Holo-[acyl-carrier-protein] synthase, here from Pseudomonadota, is the bacterial enzyme that gives acyl carrier protein the phosphopantetheine arm it needs for fatty acid synthesis. The site in question is mostly helical, with several arginines alongside a patch of phenylalanines and smaller side chains.

Target sequence: MIVGIGTDIASIPRIEAAWKRTGDRFARRILTDAEYAVFEQRSFSPAYLATRFAAKEAASKAFGTGIGKVSFQEMEITNLESGAPVMTFSGAAEVLQMEKGIQHIHISLSDEKEFAQAFVIFES

The starting design, a 67-residue minibinder, meets this site with its first and third helices: SPLEKAVIDAVYDAVEEALKEGGEAYRRSVMMDRVIEKGQAAGYSEQQVRDAGSEILDIFIEVFIDR

The predicted pose of the binder on its target:
Amino acid sequence: MIVGIGTDIASIPRIEAAWKRTGDRFARRILTDAEYAVFEQRSFSPAYLATRFAAKEAASKAFGTGIGKVSFQEMEITNLESGAPVMTFSGAAEVLQMEKGIQHIHISLSDEKEFAQAFVIFES
Amino acid sequence: SPLEKAVIDAVYDAVEEALKEGGEAYRRSVMMDRVIEKGQAAGYSEQQVRDAGSEILDIFIEVFIDR
Repeated sequence: MIVGIGTDIASIPRIEAAWKRTGDRFARRILTDAEYAVFEQRSFSPAYLATRFAAKEAASKAFGTGIGKVSFQEMEITNLESGAPVMTFSGAAEVLQMEKGIQHIHISLSDEKEFAQAFVIFES
Repeated sequence: SPLEKAVIDAVYDAVEEALKEGGEAYRRSVMMDRVIEKGQAAGYSEQQVRDAGSEILDIFIEVFIDR
């Protein structure tokens, strides 16, 4: 049963401008330590940062809360060997995942020159 | 700089608080008051914090609030 759905579109140039103005602190507020290590490996790709931002916003919409009750640091995106993205939760987001009976998290990420898009489905 | 670093942290914290609280906390004046309070706790004057933080706050509002 689908118990949540969310999507988000982020402006890559807007995310990049914010990151360049404020640097490490902006990115580290969005990214977990593990994600930040990948960000470095990707030569600080603005598209990488923007897709993770969009994915976490989309997940917060799928929860029905928005960012606030759940935070960016409580969500982490990694990749399978195939390259497919996987999202996991910790902290308050993990508690909410358990309360809602979410057993499977499906995500799809895409980026185009100026935009990053994410789509998130929660399945019981 | 230590001032700019402290102000960036204060701005992010004020925006995060606004996202958690909603309502009056979304007002720029409320967020700026909180930025100033946090910057003063870090040892800077109101004017130093306001001067360094005004642009940064507007950037963060555009990214996190004005969606």

Nothing here is measured in a lab: both the structures and the effects of the mutations are computed. Each mutant is compared with the parent sequence, meaning the best design so far, and replaces it only by ranking higher.

Tyr12→His, in the binder's first helix, is predicted to leave binding about the same. The tyrosine lies against target Arg29 and hydrogen-bonds to its backbone. Histidine also hydrogen-bonds with Arg29 and extends its packing to target Arg25 and Phe26, while binder Asp13 gains a salt bridge to Arg25. The added contacts bring no clear advantage, so the parent sequence keeps tyrosine.

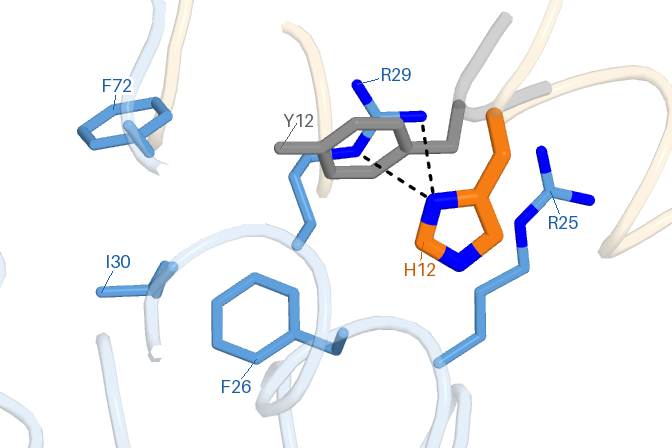
Tyr12→His, with the old side chain in gray, the new one in orange, and target Arg25, Phe26, Arg29, Ile30 and Phe72 in blue. Dashes in these pictures mark polar contacts in a single prediction; the description keeps to bonds found in a majority of the models.

Ile59→Ala, in the third helix, is predicted to weaken binding. Isoleucine rests on target Ala18 and Arg21, whereas alanine only grazes Arg21, and the salt bridge from binder Glu55 to that arginine disappears. A larger nonpolar side chain probably both covers this surface and steadies the arginine for its charged partners. The mutation is dropped.

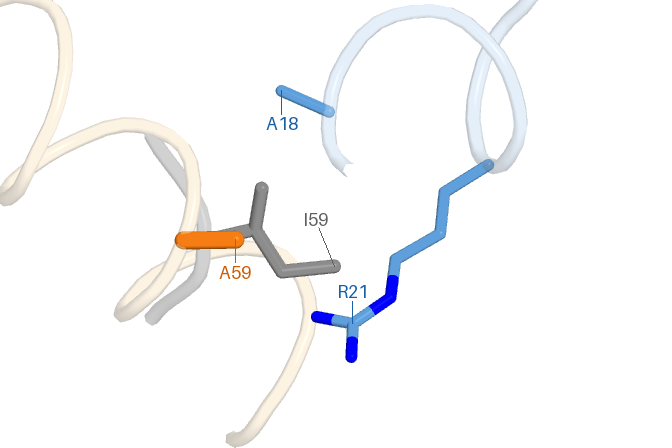
Ile59→Ala beside target Ala18 and Arg21.

Tyr26→Arg, in a binder loop, makes little difference to the calculation. The tyrosine has no consistent contact with the target, and arginine only brushes target Ile67. The position seems too peripheral for this swap to matter, and the parent sequence stands.

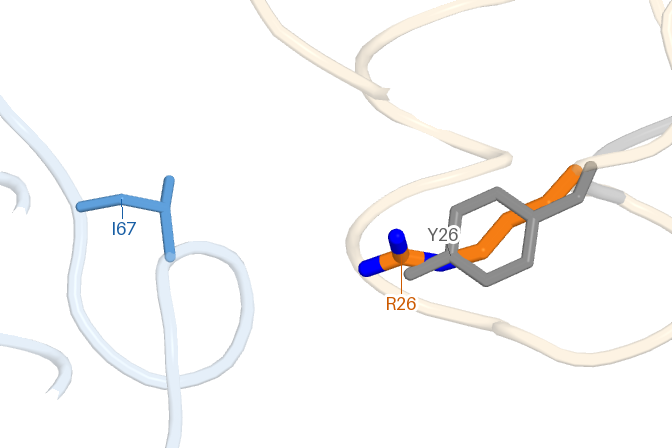
Tyr26→Arg with target Ile67.

With Glu4→Ile, near the start of the first helix, the mutant is expected to be a much weaker binder. Glutamate forms a salt bridge with target Arg21, which isoleucine cannot do. The mutant cannot be placed reliably on the target, so its contacts are unknown, but losing that charge pair is a plausible cause. Glu4 stays.

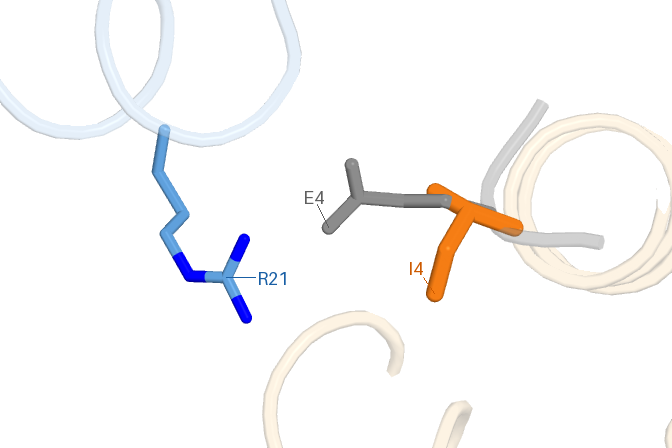
Glu4→Ile with target Arg21.

Phe60→Leu, in the third helix, is predicted to improve binding. Phenylalanine touches target Thr22 and Phe26, while leucine keeps only Phe26. Elsewhere, binder Tyr12 now packs against Thr22 and hydrogen-bonds to it, and binder Asp13 pairs with target Arg25. The smaller side chain may leave room for the first helix to settle against the target. Leu60 joins the parent sequence.

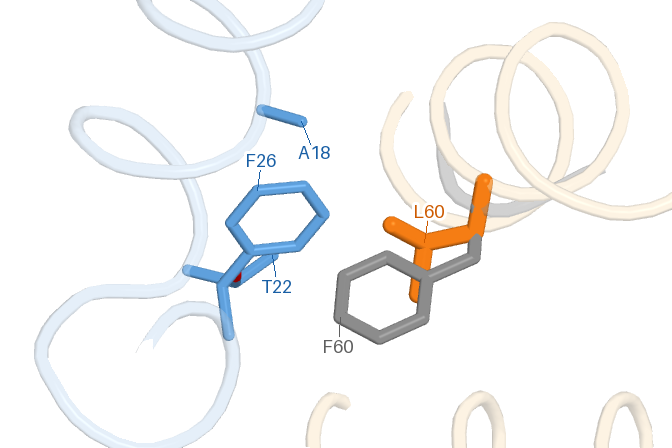
Phe60→Leu among target Ala18, Thr22 and Phe26.

The calculation is indifferent to Val63→Glu, a turn further along that helix. Valine sits against target Arg14, Phe26 and Phe53. Glutamate keeps Phe26, loses Phe53 and forms a salt bridge with Arg14. Other binder residues adjust: Tyr12 hydrogen-bonds to the Phe26 backbone, Ile56 and Ile59 reach target Thr22, and Glu62 stops packing against Arg14. Gains and losses appear to cancel, and valine is retained.

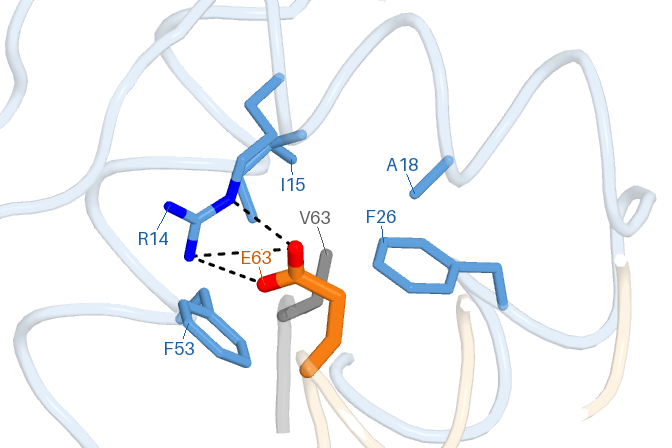
Val63→Glu with target Arg14, Ile15, Ala18, Phe26 and Phe53.

Ile59→Leu is favored by the calculation. Leucine keeps the third helix in contact with target Ala18 and Arg21 and also reaches Ala17, although binder Leu60 loses touch with target Phe26. Together with the alanine result, this suggests that position 59 needs nonpolar bulk and that shape matters too: leucine is the same size as isoleucine but branches further from the backbone. Leu59 is carried forward.

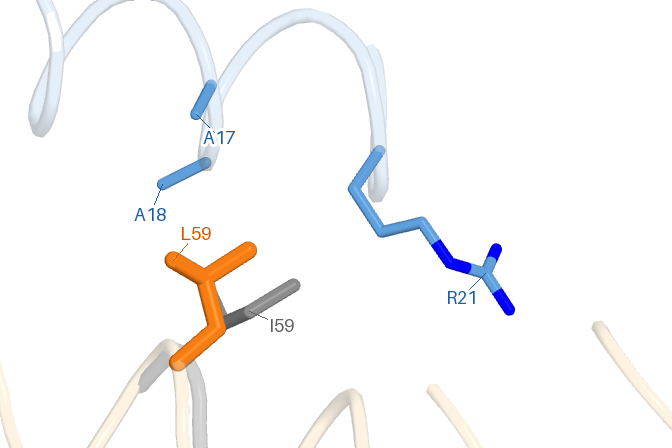
Ile59→Leu next to target Ala17, Ala18 and Arg21.

Phe64→Lys, late in the third helix, is predicted to impair binding severely. In the parent sequence, the ring nestles among target Phe26, Arg29, Phe53 and Phe72. No trustworthy arrangement of the complex emerges for the mutant. Lysine would put a positive charge into a largely aromatic pocket next to an arginine, which is likely to be costly, and the mutation is discarded.

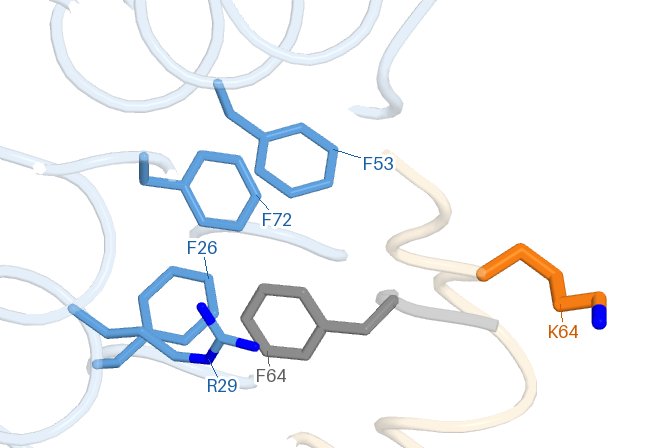
Phe64→Lys, overlaid on the parent sequence's pose, with target Phe26, Arg29, Phe53 and Phe72.

Lys20→Gln, toward the end of the first helix, has no appreciable effect on predicted binding. Lysine leans on Gly68 in a target loop, and glutamine makes no lasting contact. That touch apparently contributes little, and the parent sequence is unchanged.

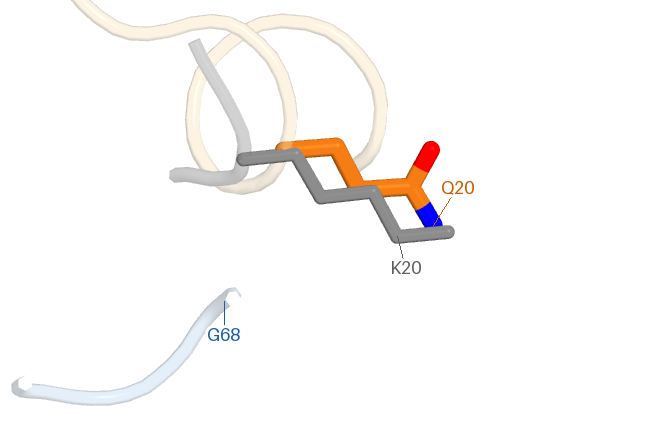
Lys20→Gln with target Gly68.

Glu16→Asp, also in the first helix, is predicted to strengthen binding. Glutamate hardly meets target Arg29, but aspartate forms a salt bridge with it. The charge is the same, so geometry is the likely explanation: a side chain shorter by one carbon has less freedom and may hold its carboxylate where the arginine can use it. Asp16 enters the parent sequence.

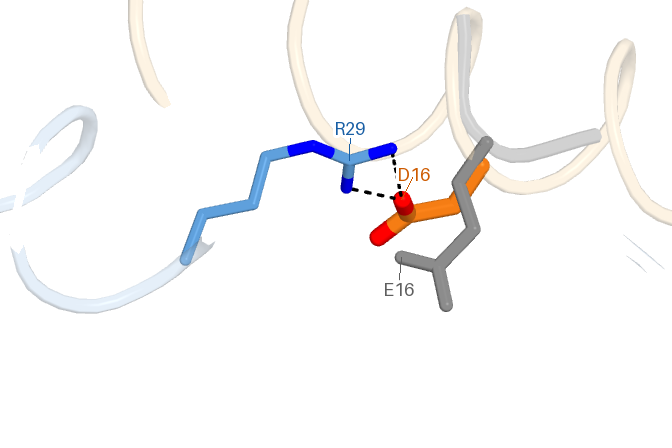
Glu16→Asp beside target Arg29.

Ile8→Leu, two turns earlier, is strongly disfavored by the calculation. Isoleucine lies across target Thr22 and Arg25, while leucine holds only Thr22. Binder Leu60 regains target Phe26, but the salt bridge between binder Glu4 and target Arg21 is lost. That loss echoes Glu4→Ile and may explain why so modest a swap costs so much. The exchange that suits position 59 does not transfer here, and Ile8 remains.

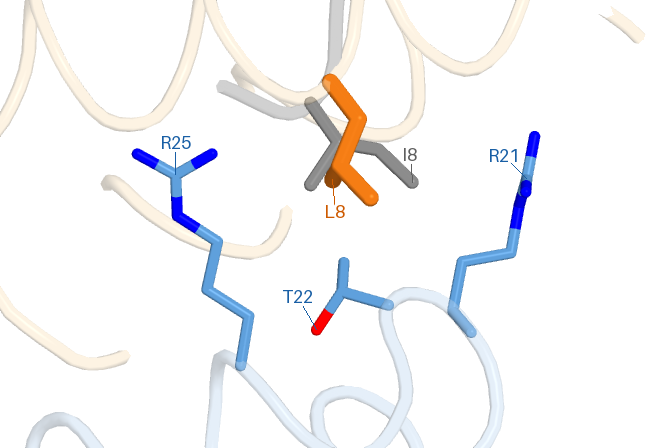
Ile8→Leu with target Arg21, Thr22 and Arg25.

The third-helix mutant Glu62→Leu is expected to bind about as well as the parent sequence. Glutamate packs against target Arg14 and forms a salt bridge with it, whereas leucine makes only glancing contact. This charge pair seems dispensable, perhaps because water competes well for both partners. With nothing gained, glutamate is kept.

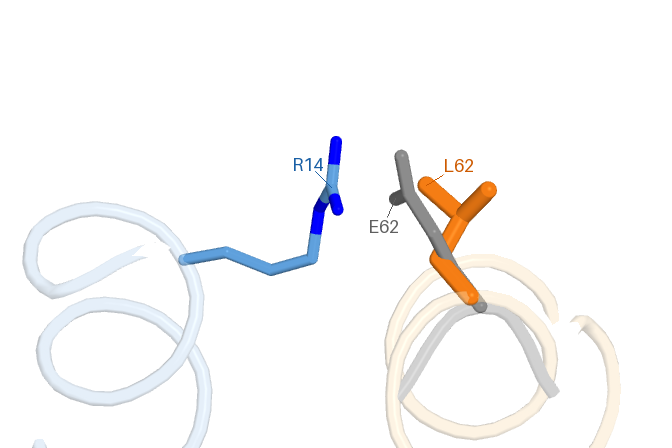
Glu62→Leu beside target Arg14.

Tyr12→His, now made in a parent sequence carrying Asp16, Leu59 and Leu60, is predicted to improve binding. Here tyrosine hydrogen-bonds to target Thr22 and packs against Thr22, Arg25, Phe26 and Arg29. Histidine gives up the Thr22 packing but hydrogen-bonds to that residue's backbone, and it adds hydrogen bonds with Arg29. Binder Asp16 also gains a salt bridge to Arg25, and binder Leu60 meets Thr22 and Phe26.

The same mutation is neutral in the starting design, so its value depends on its surroundings. The compact ring may let its new neighbors approach the target more closely, though no mutant isolates which of them matters. His12 is adopted.

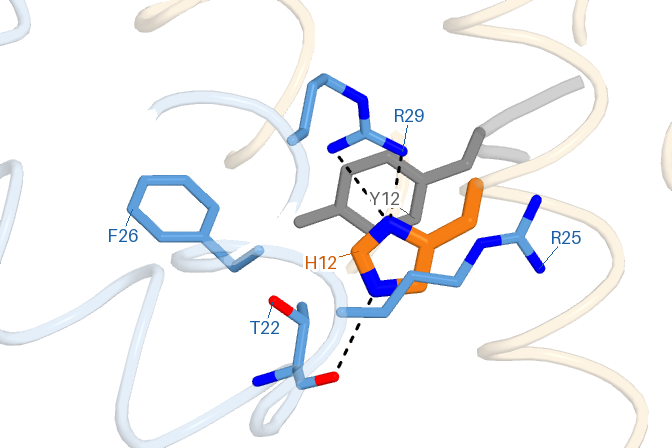
Tyr12→His among target Thr22, Arg25, Phe26 and Arg29.

Arg67→His, at the binder's C-terminus, is neither favored nor disfavored by the calculation. Arginine forms a salt bridge with target Asp8 and rests on Phe53, but it also sits near the positive charge of target Lys61. Histidine instead hydrogen-bonds to Asp8 and to the backbone of target Ile9. This looks like an even trade, and Arg67 stays.

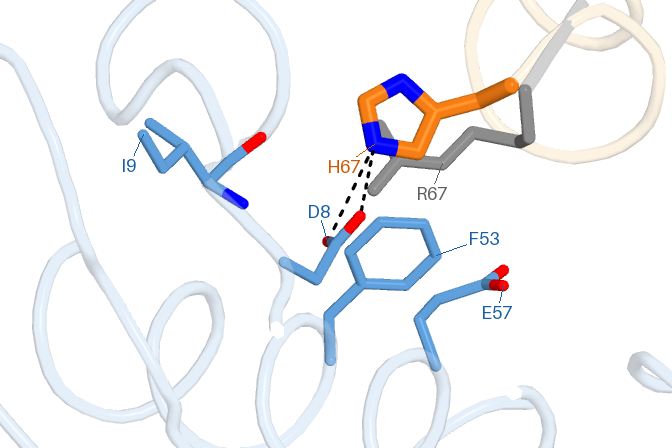
Arg67→His with target Asp8, Ile9, Phe53 and Glu57.

Asp16→Trp, in the first helix, is predicted to weaken binding sharply. Aspartate forms salt bridges with target Arg25 and Arg29, which tryptophan exchanges for packing against target Arg29, Ser71 and Phe72. Binder His12 loses its hydrogen bonds to target Thr22 and Arg29, although it now packs against Thr22 and binder Asp13 pairs with Arg29. The added bulk apparently cannot make up for the disrupted polar network, so aspartate is retained.

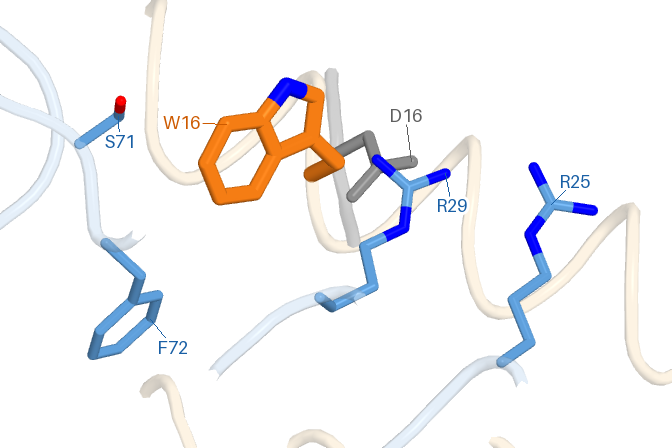
Asp16→Trp with target Arg25, Arg29, Ser71 and Phe72.

Ile56→Gln, in the third helix, is expected to give a weaker binder. Isoleucine lies against target Arg21, while glutamine shifts to target Thr22, and the salt bridge from binder Glu4 to Arg21 again goes missing. Isoleucine may support the arginine's hydrocarbon stem so that its charged tip can meet Glu4. The mutation is not kept.

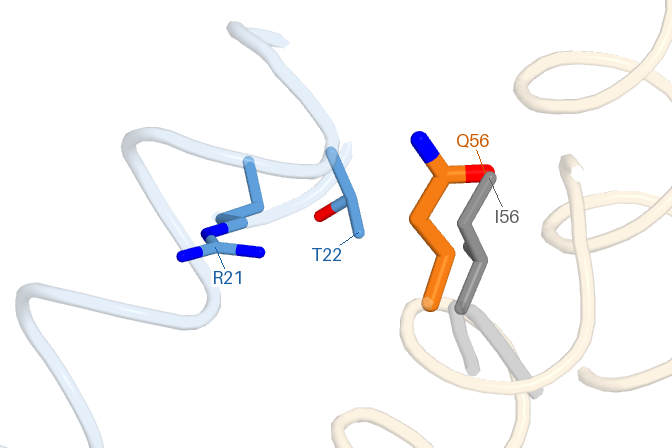
Ile56→Gln beside target Arg21 and Thr22.

The best design of the series carries Tyr12→His/Glu16→Asp/Ile59→Leu/Phe60→Leu and is expected to be a much stronger binder than the starting design.

Final sequence: SPLEKAVIDAVHDAVDEALKEGGEAYRRSVMMDRVIEKGQAAGYSEQQVRDAGSEILDLLIEVFIDR

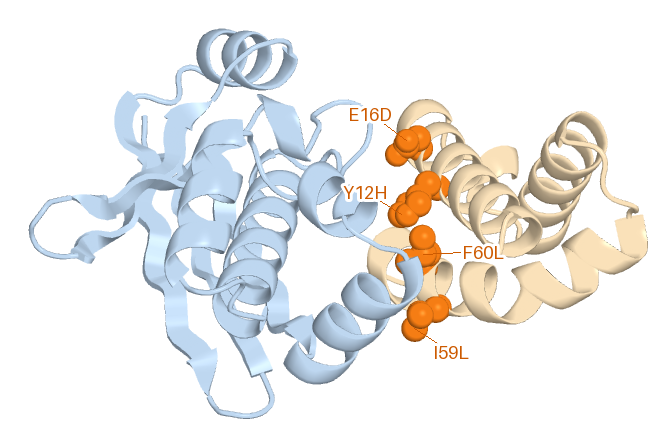
The whole final complex, with the target in pale blue, the binder in pale orange and the side chains that differ from the start as orange spheres.

Against this target, the predictions favor a first helix that meets the arginines with well-placed acidic and polar groups. Binder Glu4 pairs with target Arg21, a short acid at position 16 engages target Arg25 and Arg29, and histidine at position 12 hydrogen-bonds to target Thr22 and Arg29, with a benefit seen only alongside the other retained mutations. Between them, position 8 does far better with isoleucine than with leucine.

On the third helix, they favor nonpolar side chains of fitting size: isoleucine at 56 and leucine at 59 against target Arg21, leucine at 60 against target Thr22 and Phe26, and phenylalanine at 64 in the aromatic pocket. Binder positions 20, 26, 62, 63 and 67 each tolerate the one substitution tried. The changes to avoid are a positive charge at 64, a bulky aromatic at 16, a tiny side chain at 59, a polar one at 56, and mutations that cost target Arg21 an acidic partner, a loss that recurs among the mutants predicted to bind more weakly.